# A nanobody against a Chloroflexota nucleotidyltransferase domain-containing protein

A phenylalanine projects from a helix of the target, a nucleotidyltransferase domain-containing protein from Chloroflexota. Beside it lie other aromatic rings, a methionine and a strand bearing lysine and proline.

Target sequence: MSRTVTMSDASRVAYWQQRQVEVKKRNQGLAKQARQDARQIAAFLAKHYGVQKVVLFGSLATGPFTADSDIDLAVAGLPVADFFQAYGELMALSDFIIDLKPLEKVDPHFYQRVMTQGEVIYEAIHSG

Starting nanobody sequence: QVQLQESGGGLVQAGGSLRLSCAASAAVSSFNVVGWYRQAPGKERAAAAAAVSGGITLAADSVKGRFTISRDNAKNTVYLQMNSLKPEDTAVYYCAAIRKAGGYYFYWGQGTQVTVSS

Backbone model:
Amino acid sequence: MSRTVTMSDASRVAYWQQRQVEVKKRNQGLAKQARQDARQIAAFLAKHYGVQKVVLFGSLATGPFTADSDIDLAVAGLPVADFFQAYGELMALSDFIIDLKPLEKVDPHFYQRVMTQGEVIYEAIHSG
Amino acid sequence: QVQLQESGGGLVQAGGSLRLSCAASAAVSSFNVVGWYRQAPGKERAAAAAAVSGGITLAADSVKGRFTISRDNAKNTVYLQMNSLKPEDTAVYYCAAIRKAGGYYFYWGQGTQVTVSS
């Protein structure tokens, strides 16, 4: 019995292809919102904690970003005394999970990766 | 839903050491941030030490070099090793954690008293 592609089979292929387009479009929308949230978080940290630098890294920086992805941020100039409080406040600025790392305390290999693959989204002007 | 229980507090002479424990009712590896706060008499609660993802640990300047936070995932326990204790370290010490479980949840322990005599 020869097998032929029926109208129903072609409809199923088109359905799956459209699903892929919708998922990609949804993930692009999520990434756009997450980047807006990251900029808001960076501005908040700069204004309220006087941080020196905020670097966006991870899947939001290099892709792909999905519904299960974190907003990965590295921050310079946030003292330990403020870290837990600042982190708690950041949770109110986004529906995404925030993974905040102190840039001064990461190991050199991680630092290199963040600085080469990441995107600086805030940096204070140094005097002197 | 997650419970944190501190232990290991007590009275110690200046220069001494204590190790605080925080037993968790959920896997410690699931915490995004875990840490220790302290509240001295008449003061606001302040962070002393924290551990974040990737094995990174932090300590407040006032305790840097003296306090070390660590985790034991097999025992579901977070530790605070406190060395070279000073009377200024006298406080109630609280374990705290942030965990994702369908959302962000912030948990506090009940506190354990540490008293450092001069």

In the starting model, this ring, target Phe84, is surrounded by binder Val33, Tyr37, Ala50, Ala96, Ile98 and Phe106. Every structure and outcome here is computed, and none comes from measurement. Each mutant changes the binder and is compared with the parent sequence, meaning the best design so far.

## p.Tyr104Phe

Following p.Tyr104Phe, predicted binding is essentially unaltered. Either ring at this CDR3 position rests against target Met91, which suggests that the hydroxyl adds little. The parent sequence keeps tyrosine.

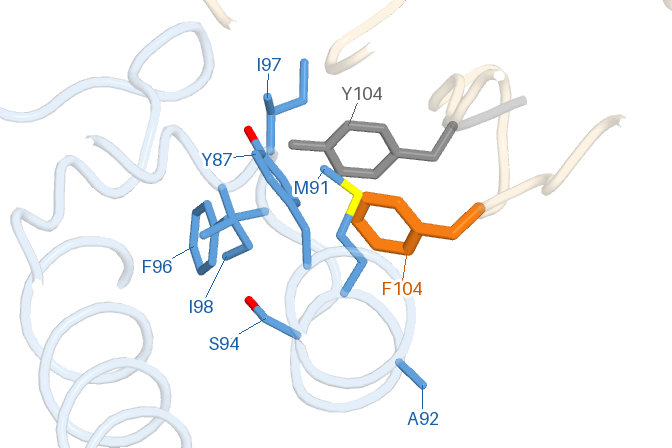
The p.Tyr104Phe change, with the old side chain gray, the new one orange, and target residues including Tyr87, Met91 and Ile97 blue. The close-ups each come from a single predicted structure, whose polar contacts are dashed; only those that persist from model to model count as bonds in the text.

## p.Leu58Val and p.Tyr104Trp

Engineered into the parent sequence, p.Leu58Val and p.Tyr104Trp loosen predicted binding. Binder Leu58 in CDR2 ordinarily meets target Val80, Phe83, Pro102 and Lys105, but the mutant cannot be placed reliably. Valine may fall short of that patch, or tryptophan may crowd target Met91. Neither is kept.

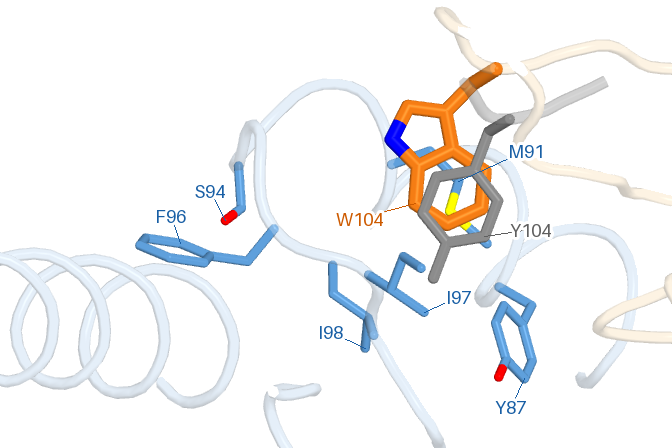
The p.Tyr104Trp change beside target Tyr87, Met91 and Ile97.

## p.Val52Ile

For the p.Val52Ile mutant, the computed strength of binding persists at about the same level. The longer CDR2 side chain retains target Phe83 and also reaches Pro102. This extra contact brings no evident benefit, and valine stays.

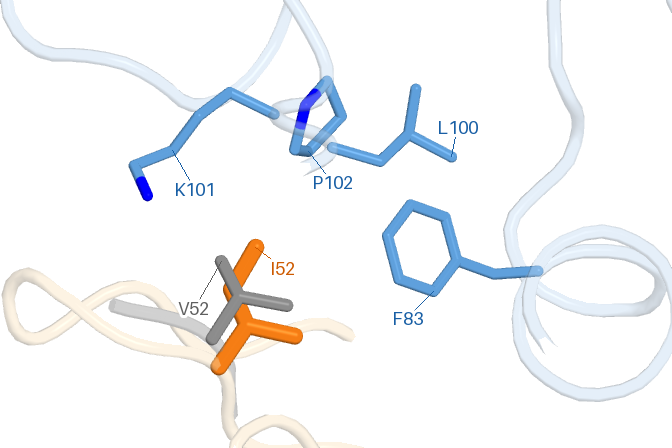
The p.Val52Ile change with target Phe83 and Pro102.

## p.Ile98Asp

The p.Ile98Asp change compromises predicted affinity and is dropped. Isoleucine at this CDR3 position lies against target Phe84 and Met91, whereas aspartate leaves the binding geometry uncertain. A carboxylate probably pays heavily for shedding water among such nonpolar neighbours.

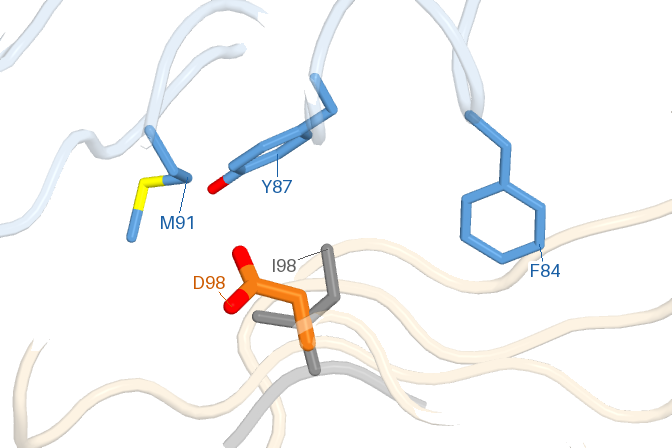
The p.Ile98Asp change among target Phe84, Tyr87 and Met91.

## p.Ala97Ser

Following p.Ala97Ser, modelled binding is much the same. Both small CDR3 residues only graze target Phe84, which may explain the tolerance. Elsewhere, binder Ser53 gains a backbone hydrogen bond to target Lys101. The change is not carried forward.

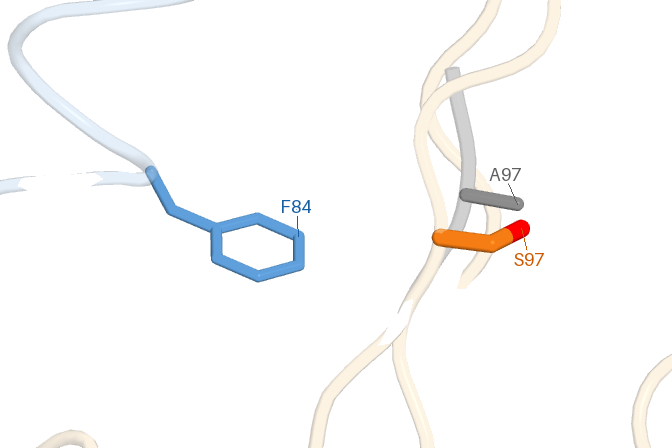
The p.Ala97Ser change near target Phe84.

## p.Leu58Val and p.Phe106Ile

Introduced together, p.Leu58Val and p.Phe106Ile are predicted to loosen binding, and both are set aside. No dependable arrangement of the complex emerges. The first change shortens a side chain facing target Val80 and Phe83, and the second removes a CDR3 ring from beside target Phe84. Either could cost nonpolar contact.

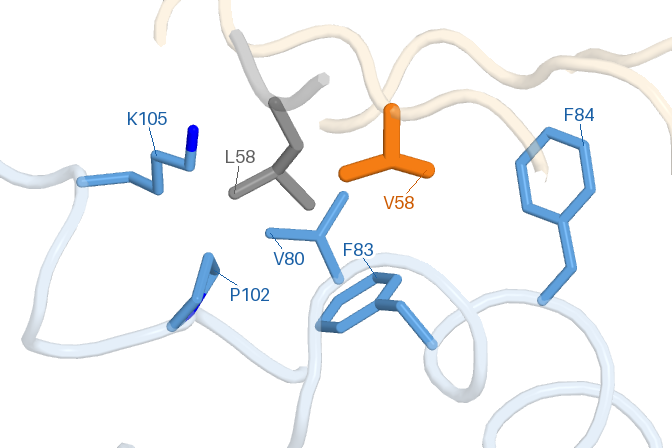
The p.Leu58Val change with target Val80, Phe83, Pro102 and Lys105.

## p.Ser53Val and p.Ile98Phe

With p.Ser53Val and p.Ile98Phe, the expected strength of binding shrinks. Binder Ser53 in CDR2 hydrogen-bonds to target Asp99 and Lys101, while the mutant's contacts cannot be assigned with confidence. Loss of the hydroxyl may matter, or the rigid new ring may fit poorly against target Phe84 and Met91. The parent sequence stands.

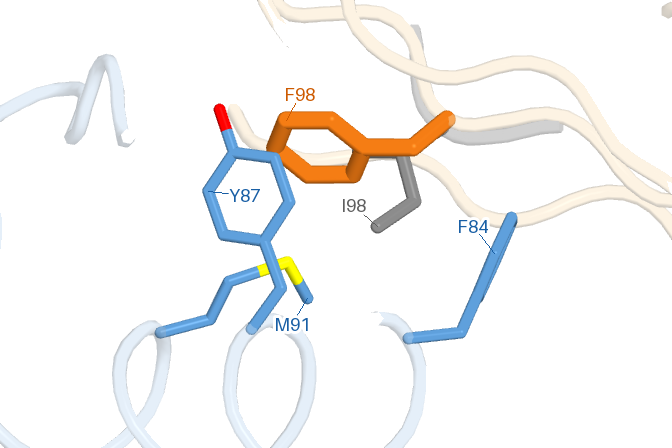
The p.Ile98Phe change, laid onto the parent's pose, with target Phe84, Tyr87 and Met91.

## p.Tyr105Pro

The p.Tyr105Pro change boosts predicted affinity and enters the parent sequence. Neither residue touches the target consistently, so contacts do not explain the gain. Proline restricts backbone rotation and may steady CDR3 in a useful shape.

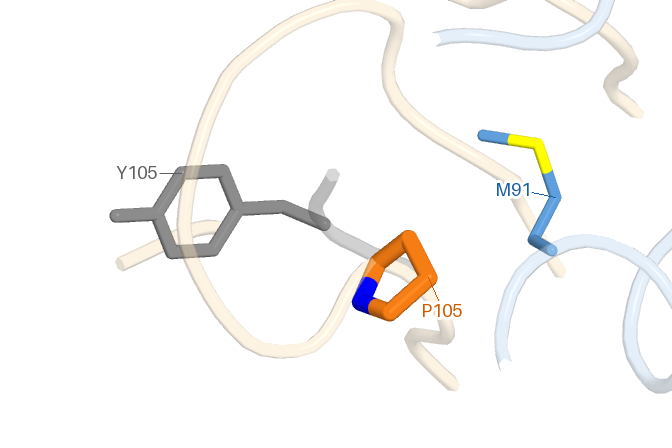
The p.Tyr105Pro change with target Met91.

## p.Leu58Pro

Following p.Leu58Pro, predicted binding is greatly reduced, and leucine is retained. Its contacts with target Val80, Phe83, Pro102 and Lys105 give way to an ill-defined complex. Proline lacks both leucine's reach and a backbone amide hydrogen, so it may disturb the packing and the local fold alike.

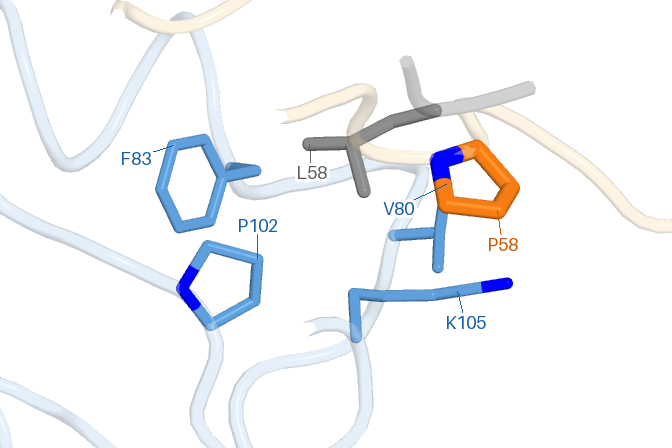
The p.Leu58Pro change, superimposed on the parent's pose, with target Val80, Phe83, Pro102 and Lys105.

## p.Ile56Gln

Engineered into the parent sequence, p.Ile56Gln sharply loosens modelled binding and is discarded. The CDR2 isoleucine lies against target Lys101, Pro102 and Lys105, but glutamine yields no trustworthy placement. Lysines have long hydrocarbon stems, and these, with the proline ring, plausibly suit a nonpolar partner better than an amide.

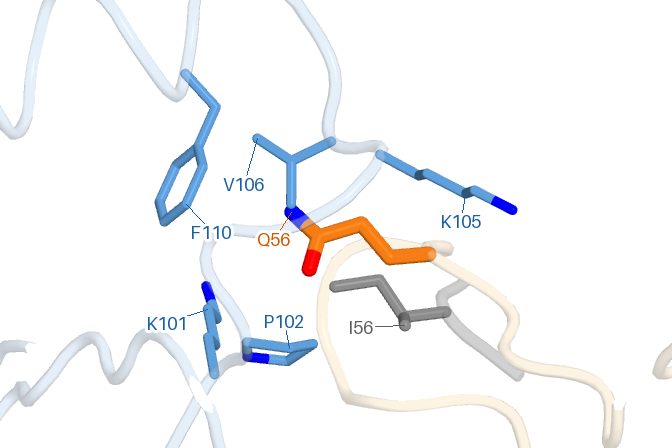
The p.Ile56Gln change beside target Lys101, Pro102, Lys105 and Val106.

## p.Val52Met and p.Ile56Tyr

For the mutant combining p.Val52Met and p.Ile56Tyr, predicted binding strength shrinks drastically. The original residues meet target Phe83 and the patch around target Pro102, respectively, and where their replacements sit is unclear. Added bulk may crowd CDR2, though neither change can be singled out. Both are dropped.

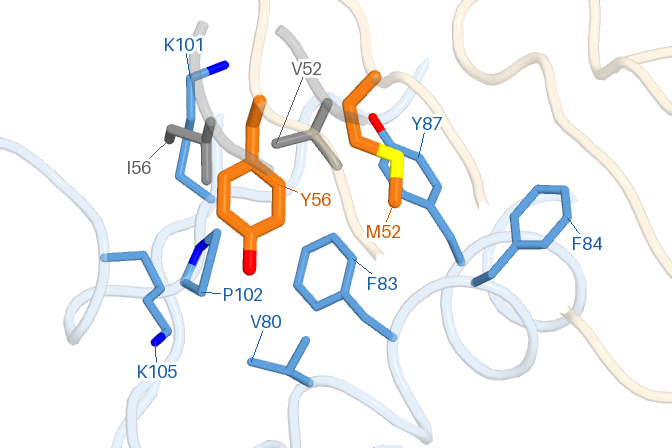
The p.Val52Met and p.Ile56Tyr changes with target Phe83, Lys101, Pro102 and Lys105.

## p.Val34Met and p.Ser53Tyr

Together, p.Val34Met and p.Ser53Tyr severely compromise computed affinity and are not kept. In the parent, Val34 of CDR1 only brushes target Phe84, and binder Ser53 hydrogen-bonds to target Asp99 and Lys101. The mutant has no well-defined binding mode. Methionine might strain the nanobody's own packing, or tyrosine might obstruct the approach to the target strand.

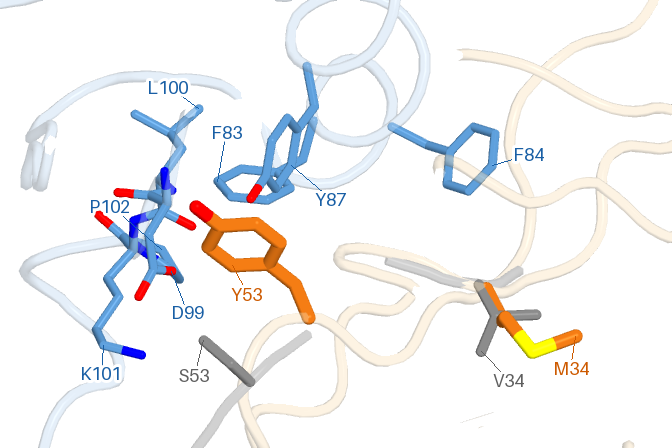
The p.Val34Met and p.Ser53Tyr changes, laid onto the parent's pose, with target Phe84, Asp99 and Lys101.

## p.Ala97Lys

Following p.Ala97Lys, expected binding is greatly reduced. Alanine hardly meets target Phe84, so lost contact is an unlikely explanation, yet the lysine mutant cannot be positioned securely. Since serine is tolerated, the site may have room only for a small, uncharged residue. Alanine stays.

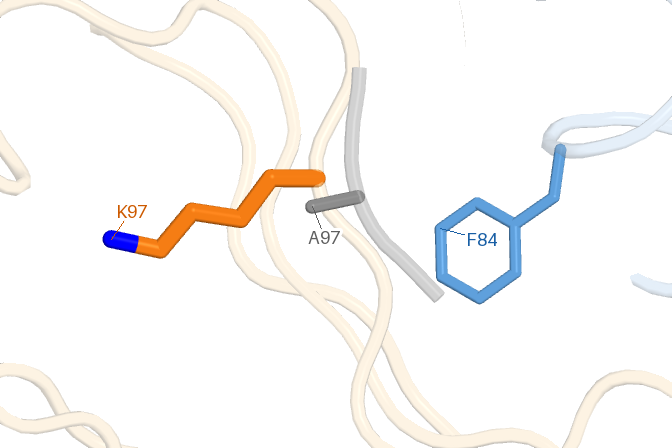
The p.Ala97Lys change near target Phe84.

## p.Ala96Leu and p.Ile98Thr

Built into CDR3 of the parent sequence, p.Ala96Leu and p.Ile98Thr loosen predicted binding. Leucine preserves alanine's contact with target Phe84. Threonine keeps target Tyr87 but loses Phe84 and Met91, which isoleucine reaches. That loss is a plausible cause, although leucine's bulk may contribute. Neither change is adopted.

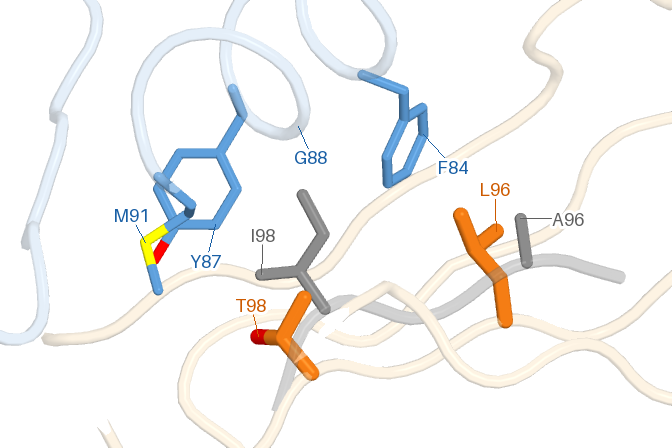
The p.Ala96Leu and p.Ile98Thr changes with target Phe84, Tyr87, Gly88 and Met91.

## p.Asn32Gln

For the p.Asn32Gln mutant, the predicted strength of binding grows, and the change is carried forward. Asparagine at this CDR1 position touches target Tyr87. Glutamine adds target Met91 and Ile97, probably through the reach of its extra methylene. Elsewhere, binder Lys100 gains a hydrogen bond to the backbone of target Met91 and a contact with target Asp95, while binder Pro105 settles against target Gly88.

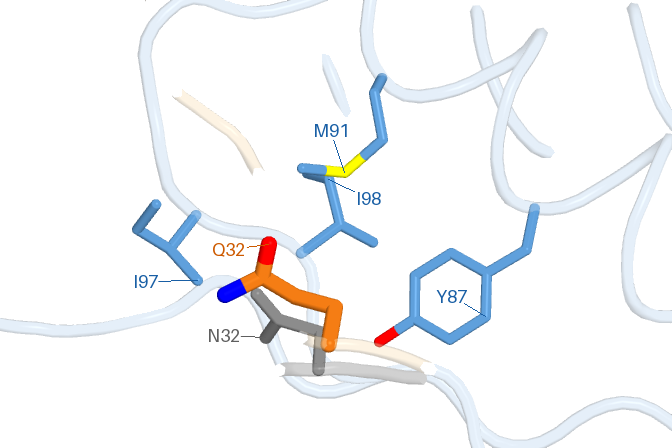
The p.Asn32Gln change with target Tyr87, Met91 and Ile97.

## p.Ser53Lys and p.Ile98Leu

The pair p.Ser53Lys and p.Ile98Leu boosts modelled affinity, and both join the parent sequence. Lysine trades serine's hydrogen bonds to target Asp99 and Lys101 for a backbone hydrogen bond to Lys101. Leucine retains target Phe84, Tyr87 and Gly88 and adds Met91, which isoleucine no longer reaches in this parent.

Binder framework Trp108 also meets target Phe84, while binder Gln32 loses target Ile97 and binder Leu58 loses target Pro102. A closer fit to the helix may outweigh the losses, but the credit cannot be divided between the changes.

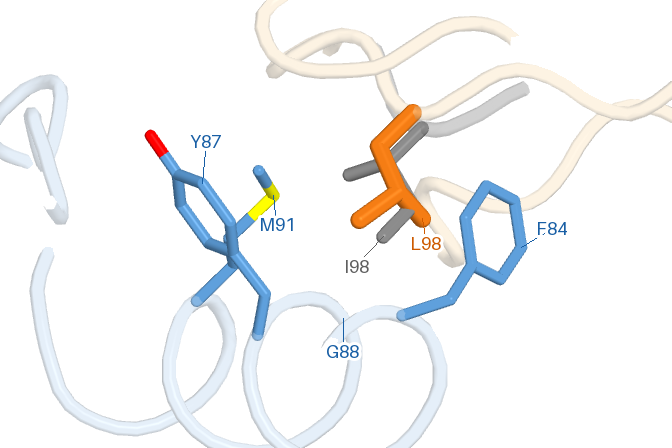
The p.Ile98Leu change against target Phe84, Tyr87, Gly88 and Met91.

## The resulting nanobody

The best design carries p.Asn32Gln, p.Ser53Lys, p.Ile98Leu and p.Tyr105Pro. It is predicted to bind far better than the starting nanobody, and its interface is modelled with confidence.

Final sequence: QVQLQESGGGLVQAGGSLRLSCAASAAVSSFQVVGWYRQAPGKERAAAAAAVKGGITLAADSVKGRFTISRDNAKNTVYLQMNSLKPEDTAVYYCAALRKAGGYPFYWGQGTQVTVSS

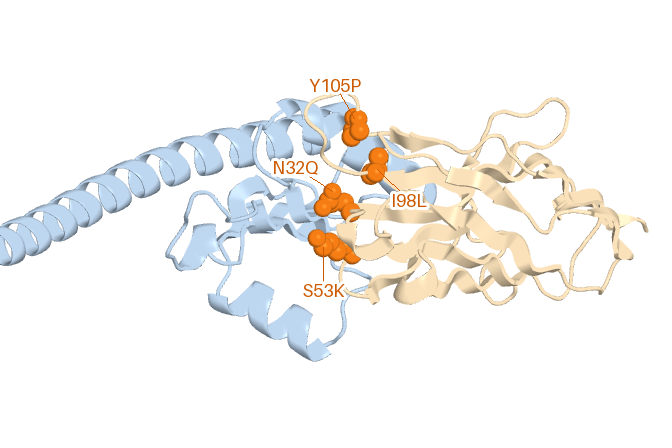
The whole final complex, with the target pale blue, the binder pale orange and side chains that differ from the start as orange spheres.

## What the target asks of a binder

The predictions favor a nonpolar enclosure for target Phe84, formed by binder Val33, Tyr37, Ala96, Leu98, Phe106 and Trp108. Leucine or isoleucine suits binder position 98. Farther along the target helix, they favor binder Gln32 against Tyr87 and Met91, and binder Pro105 against Gly88 and Met91. Binder Lys100 adds hydrogen bonds to the target backbone at Met91 and Ser94.

In CDR2, the models favor branched aliphatic residues: valine or isoleucine at 52, isoleucine at 56 and leucine at 58. These cover the patch around target Phe83, Pro102 and Lys105. Binder position 53 accepts serine or, at least alongside Leu98, lysine.

The binder substitutions to avoid, by prediction, are aspartate at 98, glutamine at 56, proline at 58 and lysine at 97, where a small residue serves best. Valine at 58, threonine at 98 and aromatic rings at 53, 56 or 98 also warrant caution, although each appears only in a double mutant.